Designing a minibinder against a Lactococcus BFN domain-containing protein

An isoleucine stands out on the last strand of the target, ringed by nonpolar side chains of the starting binder. The target is a BFN domain-containing protein from Lactococcus, possibly a single domain of it.

Target sequence: MDITTFETFASHRILQTTIELDGETYPSLPVKLPPLFCLAVAESGINLFELIPLTTRKKQDKLAMFSYRDIEKIVISPIKKLTSVVFALGDRLNLDIILHLTDGRQFHFECEDMSMLVPLAASLASHQVMLLDRFGLIQSYQDATSTKEGYQFLLEKFSGISDEQQLVNLRIGQVEE

Starting binder, 68 residues: GRKVWILTFQDEFGRDRNRRVDREEDIPAAVVAIVDYIIKHNGISPALRPALIERAFDIVQEGLEELQ

The two are predicted to dock like this:
Amino acid sequence: MDITTFETFASHRILQTTIELDGETYPSLPVKLPPLFCLAVAESGINLFELIPLTTRKKQDKLAMFSYRDIEKIVISPIKKLTSVVFALGDRLNLDIILHLTDGRQFHFECEDMSMLVPLAASLASHQVMLLDRFGLIQSYQDATSTKEGYQFLLEKFSGISDEQQLVNLRIGQVEE
Amino acid sequence: GRKVWILTFQDEFGRDRNRRVDREEDIPAAVVAIVDYIIKHNGISPALRPALIERAFDIVQEGLEELQ
């Protein structure tokens, strides 16, 4: 799709995405929601790609490039997803990402892997991109001895009834026919 | 023309899906069906169903008030 079609598609949506950083893709395999896009962190900016359907492979041509100077800030937060009791105990956390551009555009992404947060924060800082982390996700991984331990700590931190409400992504409208 | 309601929610792929509701009195059943869809695709415990339904109705009530 072209950028104008993407902006219409992205309006009022959370976009399932992978993140590519230092030659690695996060997640390398989708767990629950097939990703539609990839945010590839590159030297000159963040490249946006469509993925080949039902895969994590990028289409050849990038959909857009967000130069680092055109990024006002990136806001991250956890999104709690509940898992099946049969296969796992407890909840799962996805990474919520809001990309704020200096021209006022905003794009809302969700990524099923948070394990890249420390190197991602380092990369964004090296390009002077503001990363707003109000829930301390990066620090939790920095304090941990492994990404598995960091993720488990965050699961425990964000357990509770209030997080289930974030799973309800519903709205109502009206039309006249 | 008559008025119809559209409930918009995200599917398991993160894409917006619409559920058409022709009568206002059918909105609660449509909301419950969407919550049950969310529960199924996220593997949510049935014990949490009442809380998710309550949240969904709060959202819809706010939306209906904005439509007035």

The binder's first strand pairs with the target strand bearing that isoleucine, Ile172, while its helices cover target Leu170 and Ile172. All structures and binding effects here come from computation, not measurement. Each trial alters the parent, meaning the best design so far, and every change is in the binder.

Problem 1. F13Y alters a loop and N42V the first helix. Neither Phe13 nor Asn42 has a steady target contact. What happens to binding?

Solution. Predicted affinity rises, and both changes are kept. The binder shifts: Tyr13 meets target Leu132, the Val42 backbone hydrogen-bonds to target His100, and binder Glu12 pairs with target Lys73. The broader interface probably helps, though neither change can be credited alone.

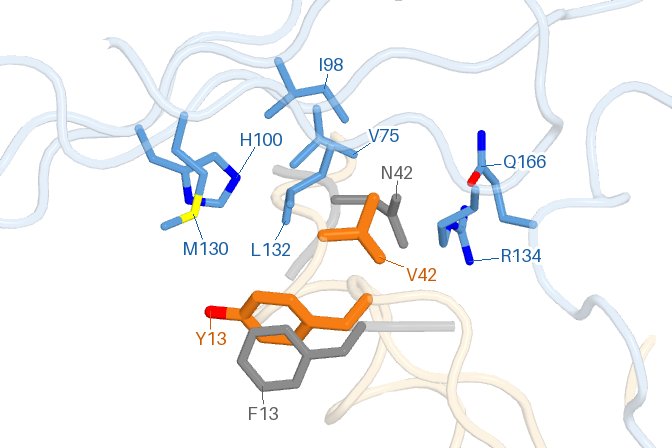
N42V and F13Y near target His100, Leu132 and Arg134, with the old binder laid onto the new pose, old side chains gray, new ones orange and target residues blue. Only one of the repeated predictions is pictured each time, with dashes for its possible hydrogen bonds; a bond that most other predictions lack is treated as absent in the text.

Problem 2. T8R replaces a first-strand threonine that pairs with and rests against target Arg171. E12F replaces the loop glutamate touching target Lys73 and Leu132. How does the pair fare?

Solution. It is predicted to weaken binding, and no reliable pose emerges. Arg8 might repel target Arg171, and Phe12 cannot form a salt bridge.

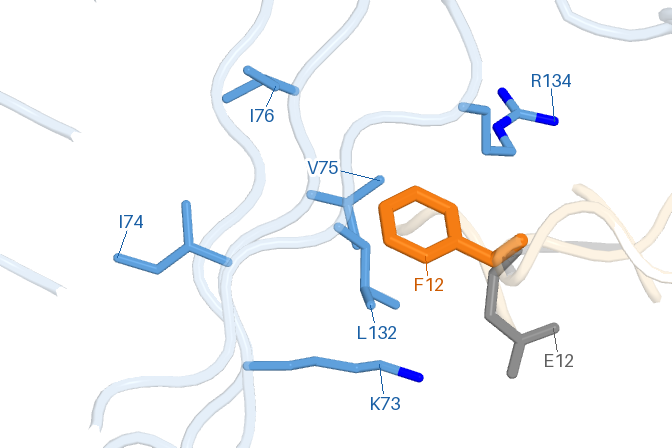
E12F, overlaid on the parent's pose, near target Lys73 and Leu132.

Problem 3. Val60, in the binder's second helix, lies against target Leu170 and Ile172. What does V60Y do?

Solution. Predicted affinity falls, leaving the binder's placement uncertain. A large ring with a polar tip probably fits this nonpolar patch poorly.

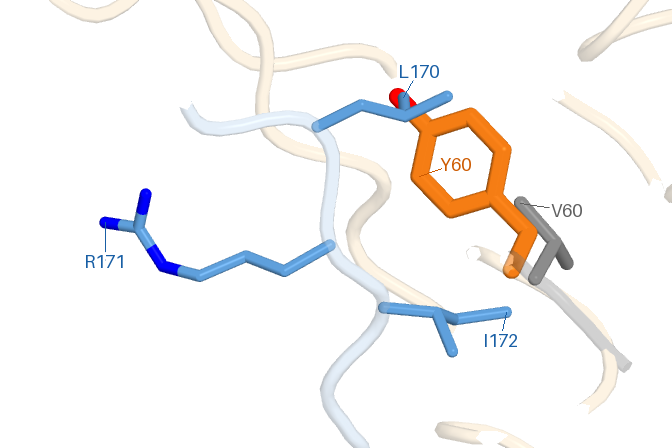
V60Y, overlaid on the parent's pose, near target Leu170 and Ile172.

Problem 4. W5Y changes a first-strand ring touching target Ile172 and Gln174. V42N restores asparagine where the valine's backbone bonds to target His100. What follows?

Solution. The changes are predicted to weaken binding. Tyr5 keeps the same partners, but Asn42 only grazes target Gln166, and the binder loop leaves target Lys73 and Leu132. This suggests the reversal at position 42 is responsible, without isolating it.

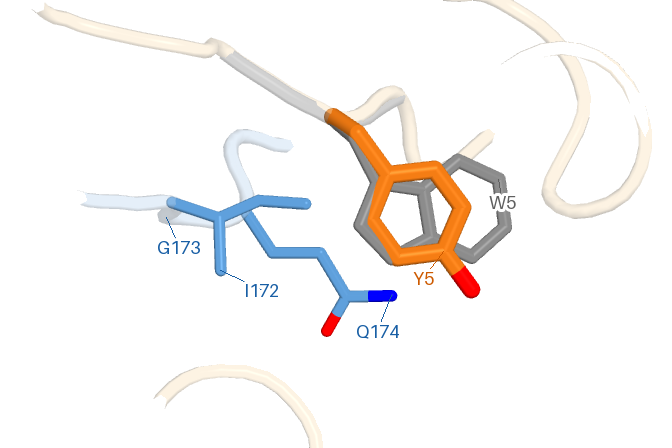
W5Y near target Ile172 and Gln174, with the old binder laid onto the new pose.

Problem 5. I59A shortens a second-helix side chain that contacts target Leu167 and Leu170. Which way does affinity move?

Solution. Predicted affinity rises sharply, and I59A joins the parent. Ala59 only brushes target Gln165 and Leu170, but binder Leu7 now reaches that leucine, and binder Gln10 hydrogen-bonds to target Arg134 and Asn169. Some contacts go, including the salt bridge to target Lys73. Less bulk may let the neighbouring surfaces settle together.

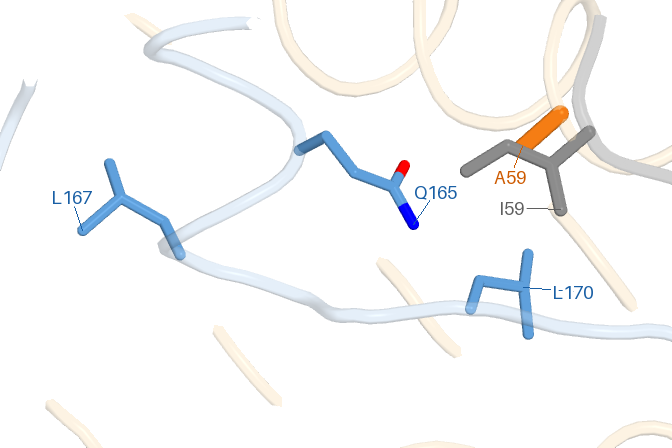
I59A beside target Gln165, Leu167 and Leu170.

Problem 6. V4L alters a first-strand valine that pairs with target Val175 and touches target Glu177. L48N replaces a second-helix leucine resting on target Ile14. What is the effect?

Solution. Binding is predicted to weaken greatly. Leu4 adds packing against target Val175 and Asn48 still meets target Ile14, but the second helix loses contacts with target Glu164 and Leu167. A polar amide may be a poor partner for isoleucine.

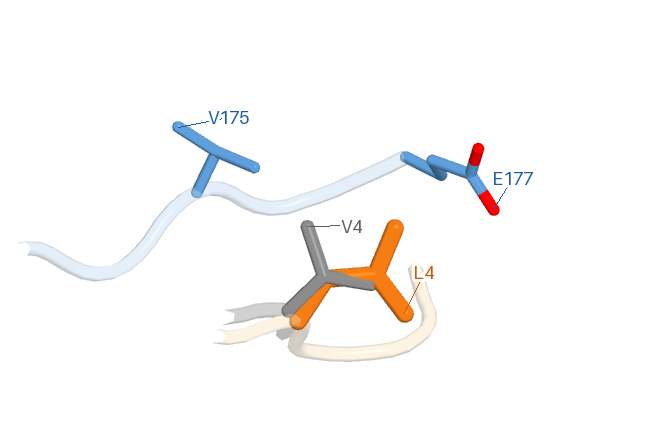
V4L beside target Val175 and Glu177.

Problem 7. R2Y replaces a first-strand arginine whose backbone pairs with target Glu177. G14A adds a methyl to a second-strand glycine that skims target Arg134. Better or worse?

Solution. Predicted affinity falls steeply, with no dependable pose. Losing positive charge near the target's acidic end could matter, as could losing glycine's flexibility.

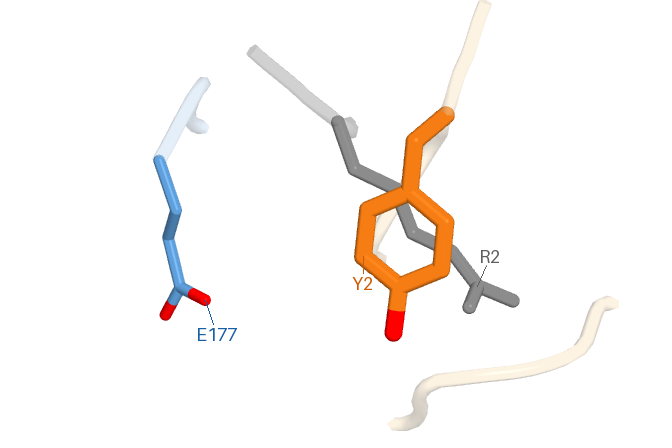
R2Y, overlaid on the parent's pose, near target Glu177.

Problem 8. Binder Lys3, on the first strand, leans on target Gln174. How does K3V compare?

Solution. It is predicted to weaken binding considerably. Val3 keeps that contact, while binder Ser45 loses a hydrogen bond to the backbone of target Arg13. These contacts do not readily explain so large an effect.

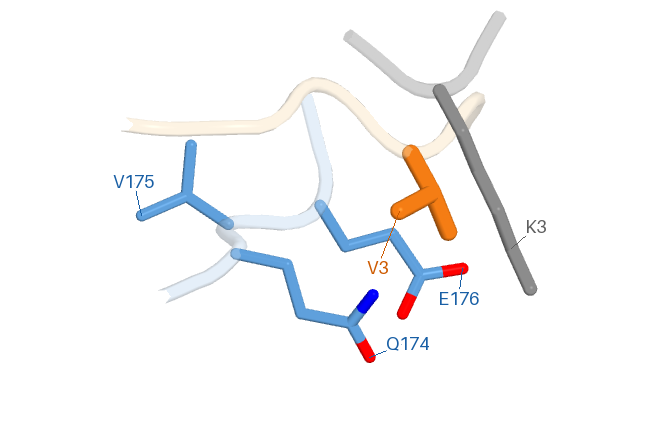
K3V beside target Gln174, Val175 and Glu176.

Problem 9. I6L and L7K alter the first strand. Ile6 pairs with target Gly173 and touches target Val175, while Leu7 covers target Leu170 and Ile172. What do you expect?

Solution. Predicted affinity falls far, and the binder cannot be placed with confidence. Burying lysine's charge against nonpolar residues is the likelier cause, though I6L may contribute.

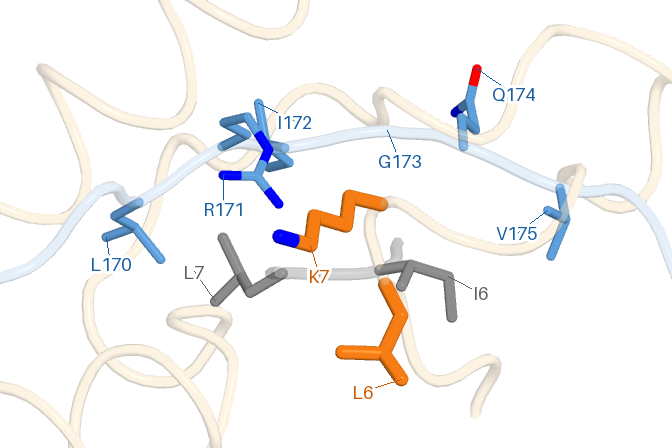
I6L and L7K, overlaid on the parent's pose, along target Leu170 to Val175.

Problem 10. I27P and I34T replace first-helix isoleucines touching target Ile172 and Leu170, respectively. How does binding respond?

Solution. Together they are predicted to weaken it severely, and no trustworthy pose results. Proline may distort the helix, and threonine offers less nonpolar surface.

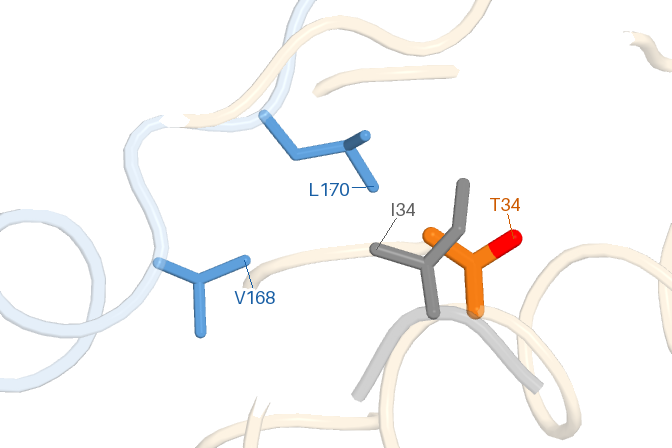
I34T, overlaid on the parent's pose, near target Val168 and Leu170.

Problem 11. Binder Val42 touches target Arg134 and bonds through its backbone to target His100. What does V42M do alone?

Solution. Predicted affinity falls markedly. The binder moves, Met42 finds no stable partner, and contacts with target Arg134 and Leu132 disappear. The parent's pose seems to need a compact nonpolar residue here.

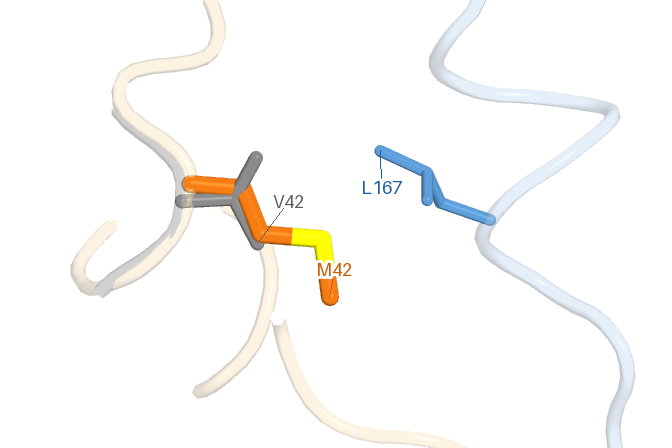
V42M near target Leu167, with the old binder laid onto the new pose.

Problem 12. W5Y and Q10T both alter the first strand. Trp5 touches target Ile172, while Gln10 hydrogen-bonds to target Arg134 and Asn169 and rests on target Phe135. What results?

Solution. The pair is predicted to strengthen binding and is carried forward. Both residues keep those contacts, and Thr10 adds a backbone hydrogen bond with target Val168. Threonine's preference for strands may help extend the pairing. W5Y has now accompanied both a loss and a gain, so its own effect is unresolved.

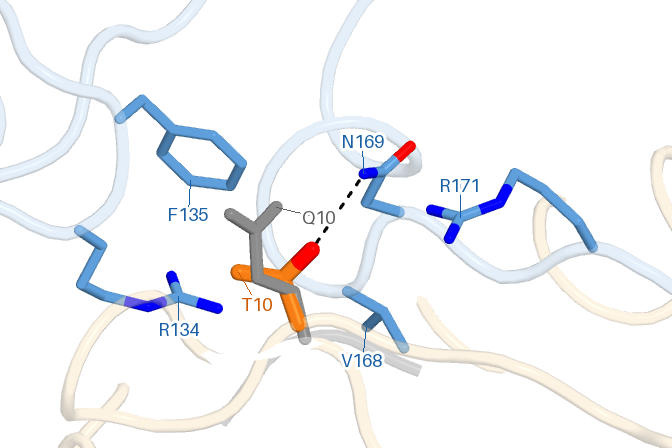
Q10T among target Arg134, Phe135, Val168 and Asn169.

Problem 13. V42N replaces the valine beside target His100 and Arg134, and E66A replaces a second-helix glutamate with no lasting target contact. Where does affinity go?

Solution. Predicted affinity falls a long way. In a shifted pose, Asn42 meets target Leu167 and binder Thr10 loses target Arg134, Phe135 and Val168. Ala66 remains out of contact, so losing valine is the more plausible cause.

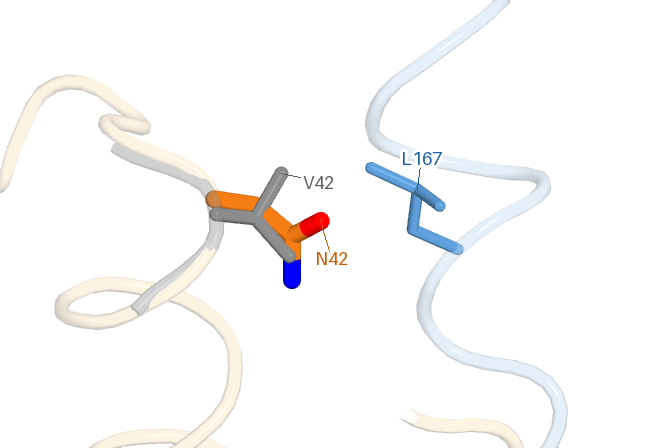
V42N near target Leu167, with the old binder laid onto the new pose.

Problem 14. V4I changes the strand valine beside target Val175 and Glu177. L52F changes a second-helix leucine lying against target Glu164 and Leu167. How do they fare?

Solution. They are predicted to weaken binding substantially. Ile4 keeps the backbone pairing but packs against target Val175 instead of Glu177, and Phe52 trades target Glu164 for Val168. Added bulk may disturb the fit, but the contacts give no clear explanation.

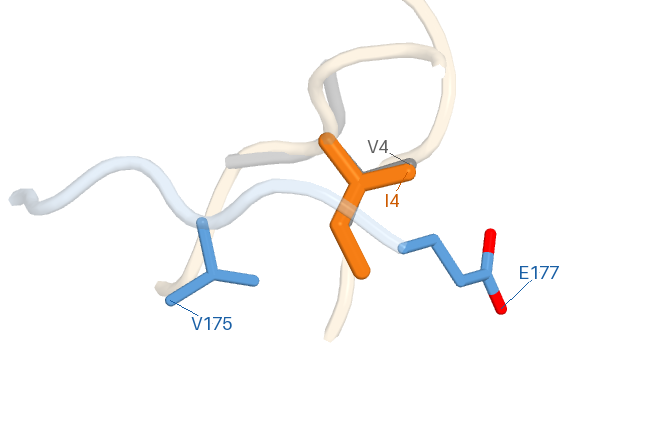
V4I beside target Val175 and Glu177.

Problem 15. V42F puts a ring where valine meets target His100 and Arg134. Q68S alters the binder's last residue, which has no steady partner. What happens?

Solution. Predicted affinity falls sharply. The binder repositions, with Phe42 against target Leu167 and Ser68 still free, and binder Thr10 loses target Arg134, Phe135 and Val168. Like methionine, phenylalanine may be too large for valine's place.

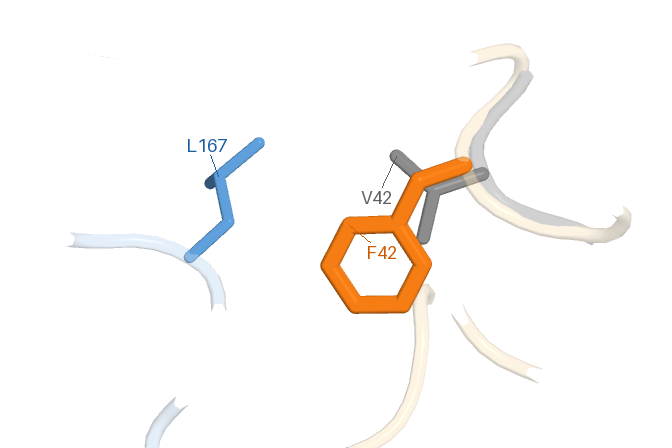
V42F near target Leu167, with the old binder laid onto the new pose.

Problem 16. R20Q replaces a second-strand arginine salt-bridged to target Glu177. R55Y replaces a second-helix arginine that bridges to target Asp163 and touches target Gln165. What is the result?

Solution. Binding is predicted to weaken greatly. Gln20 makes a hydrogen bond to target Glu177, which now lies near the like charge of binder Asp22, and Tyr55 rests on target Glu164 and Gln165. These acidic stretches probably prefer positive partners.

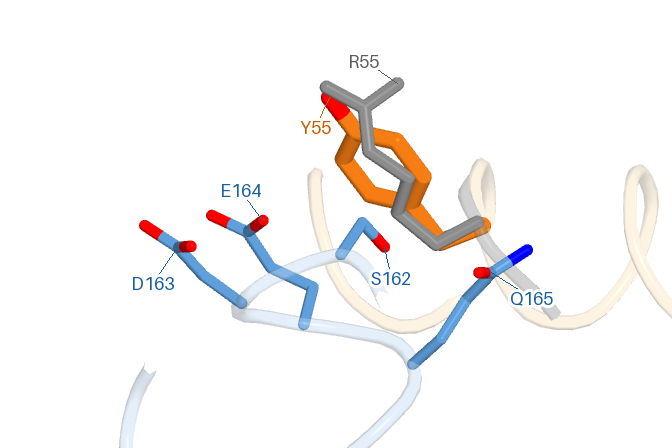
R55Y beside target Asp163, Glu164 and Gln165.

Problem 17. G43Y and I44K alter the loop between the helices. Gly43 lightly contacts target Ile98, His100, Gln106 and His108, and Ile44 sits against target Leu167. Which way does this trial go?

Solution. Predicted affinity falls heavily. The pose changes, Tyr43 meets target Gln166, Lys44 holds no contact, and binder Thr10 loses target Arg134, Phe135 and Val168. The ring may lack room, and lysine is probably a poor match for leucine.

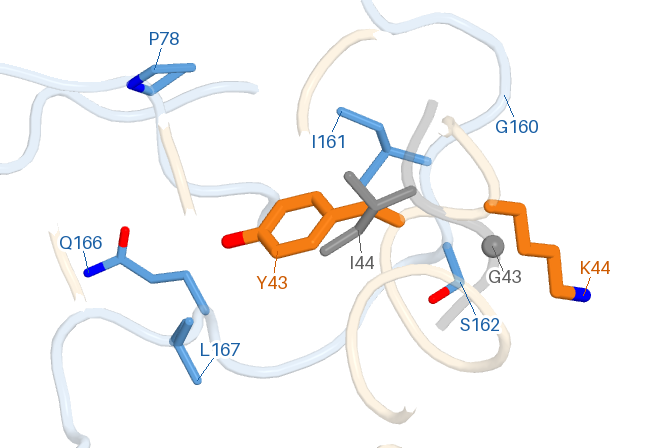
G43Y and I44K near target Gln166 and Leu167, with the old binder laid onto the new pose.

The best design comes from trial 12 and carries W5Y, Q10T, F13Y, N42V and I59A. Its predicted affinity is far above that of the start, and its interface is modelled with confidence.

Final binder: GRKVYILTFTDEYGRDRNRRVDREEDIPAAVVAIVDYIIKHVGISPALRPALIERAFDAVQEGLEELQ

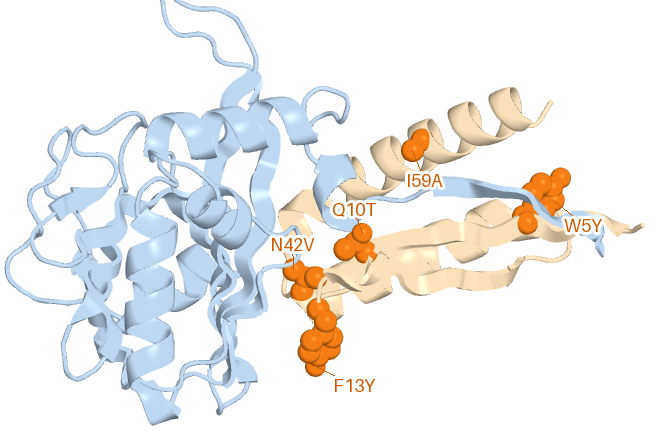
The final complex, with the target pale blue, the binder pale orange and side chains that differ from the start as orange spheres.

The predictions favor a binder strand whose positions 2, 4, 6 and 8 pair with the target backbone from Glu177 to Arg171, extended by Thr10 to target Val168. They favor aliphatic cover for target Leu170 and Ile172 from binder Leu7, Ile27, Ile34 and Val60, with a small alanine at 59. Binder Ile44, Leu48 and Leu52 continue that nonpolar surface. Compact Val42 appears to support the pose that brings binder Thr10 and Tyr13 to target Arg134 and Leu132, while binder Arg2, Arg20 and Arg55 complement target Glu177 and Asp163.

Single changes argue against tyrosine at binder position 60, methionine at 42 and valine at 3. Less directly, paired changes argue against placing polar or charged residues in the nonpolar contacts, adding bulk at 43 or 52, and removing the arginines that face the target's acidic residues.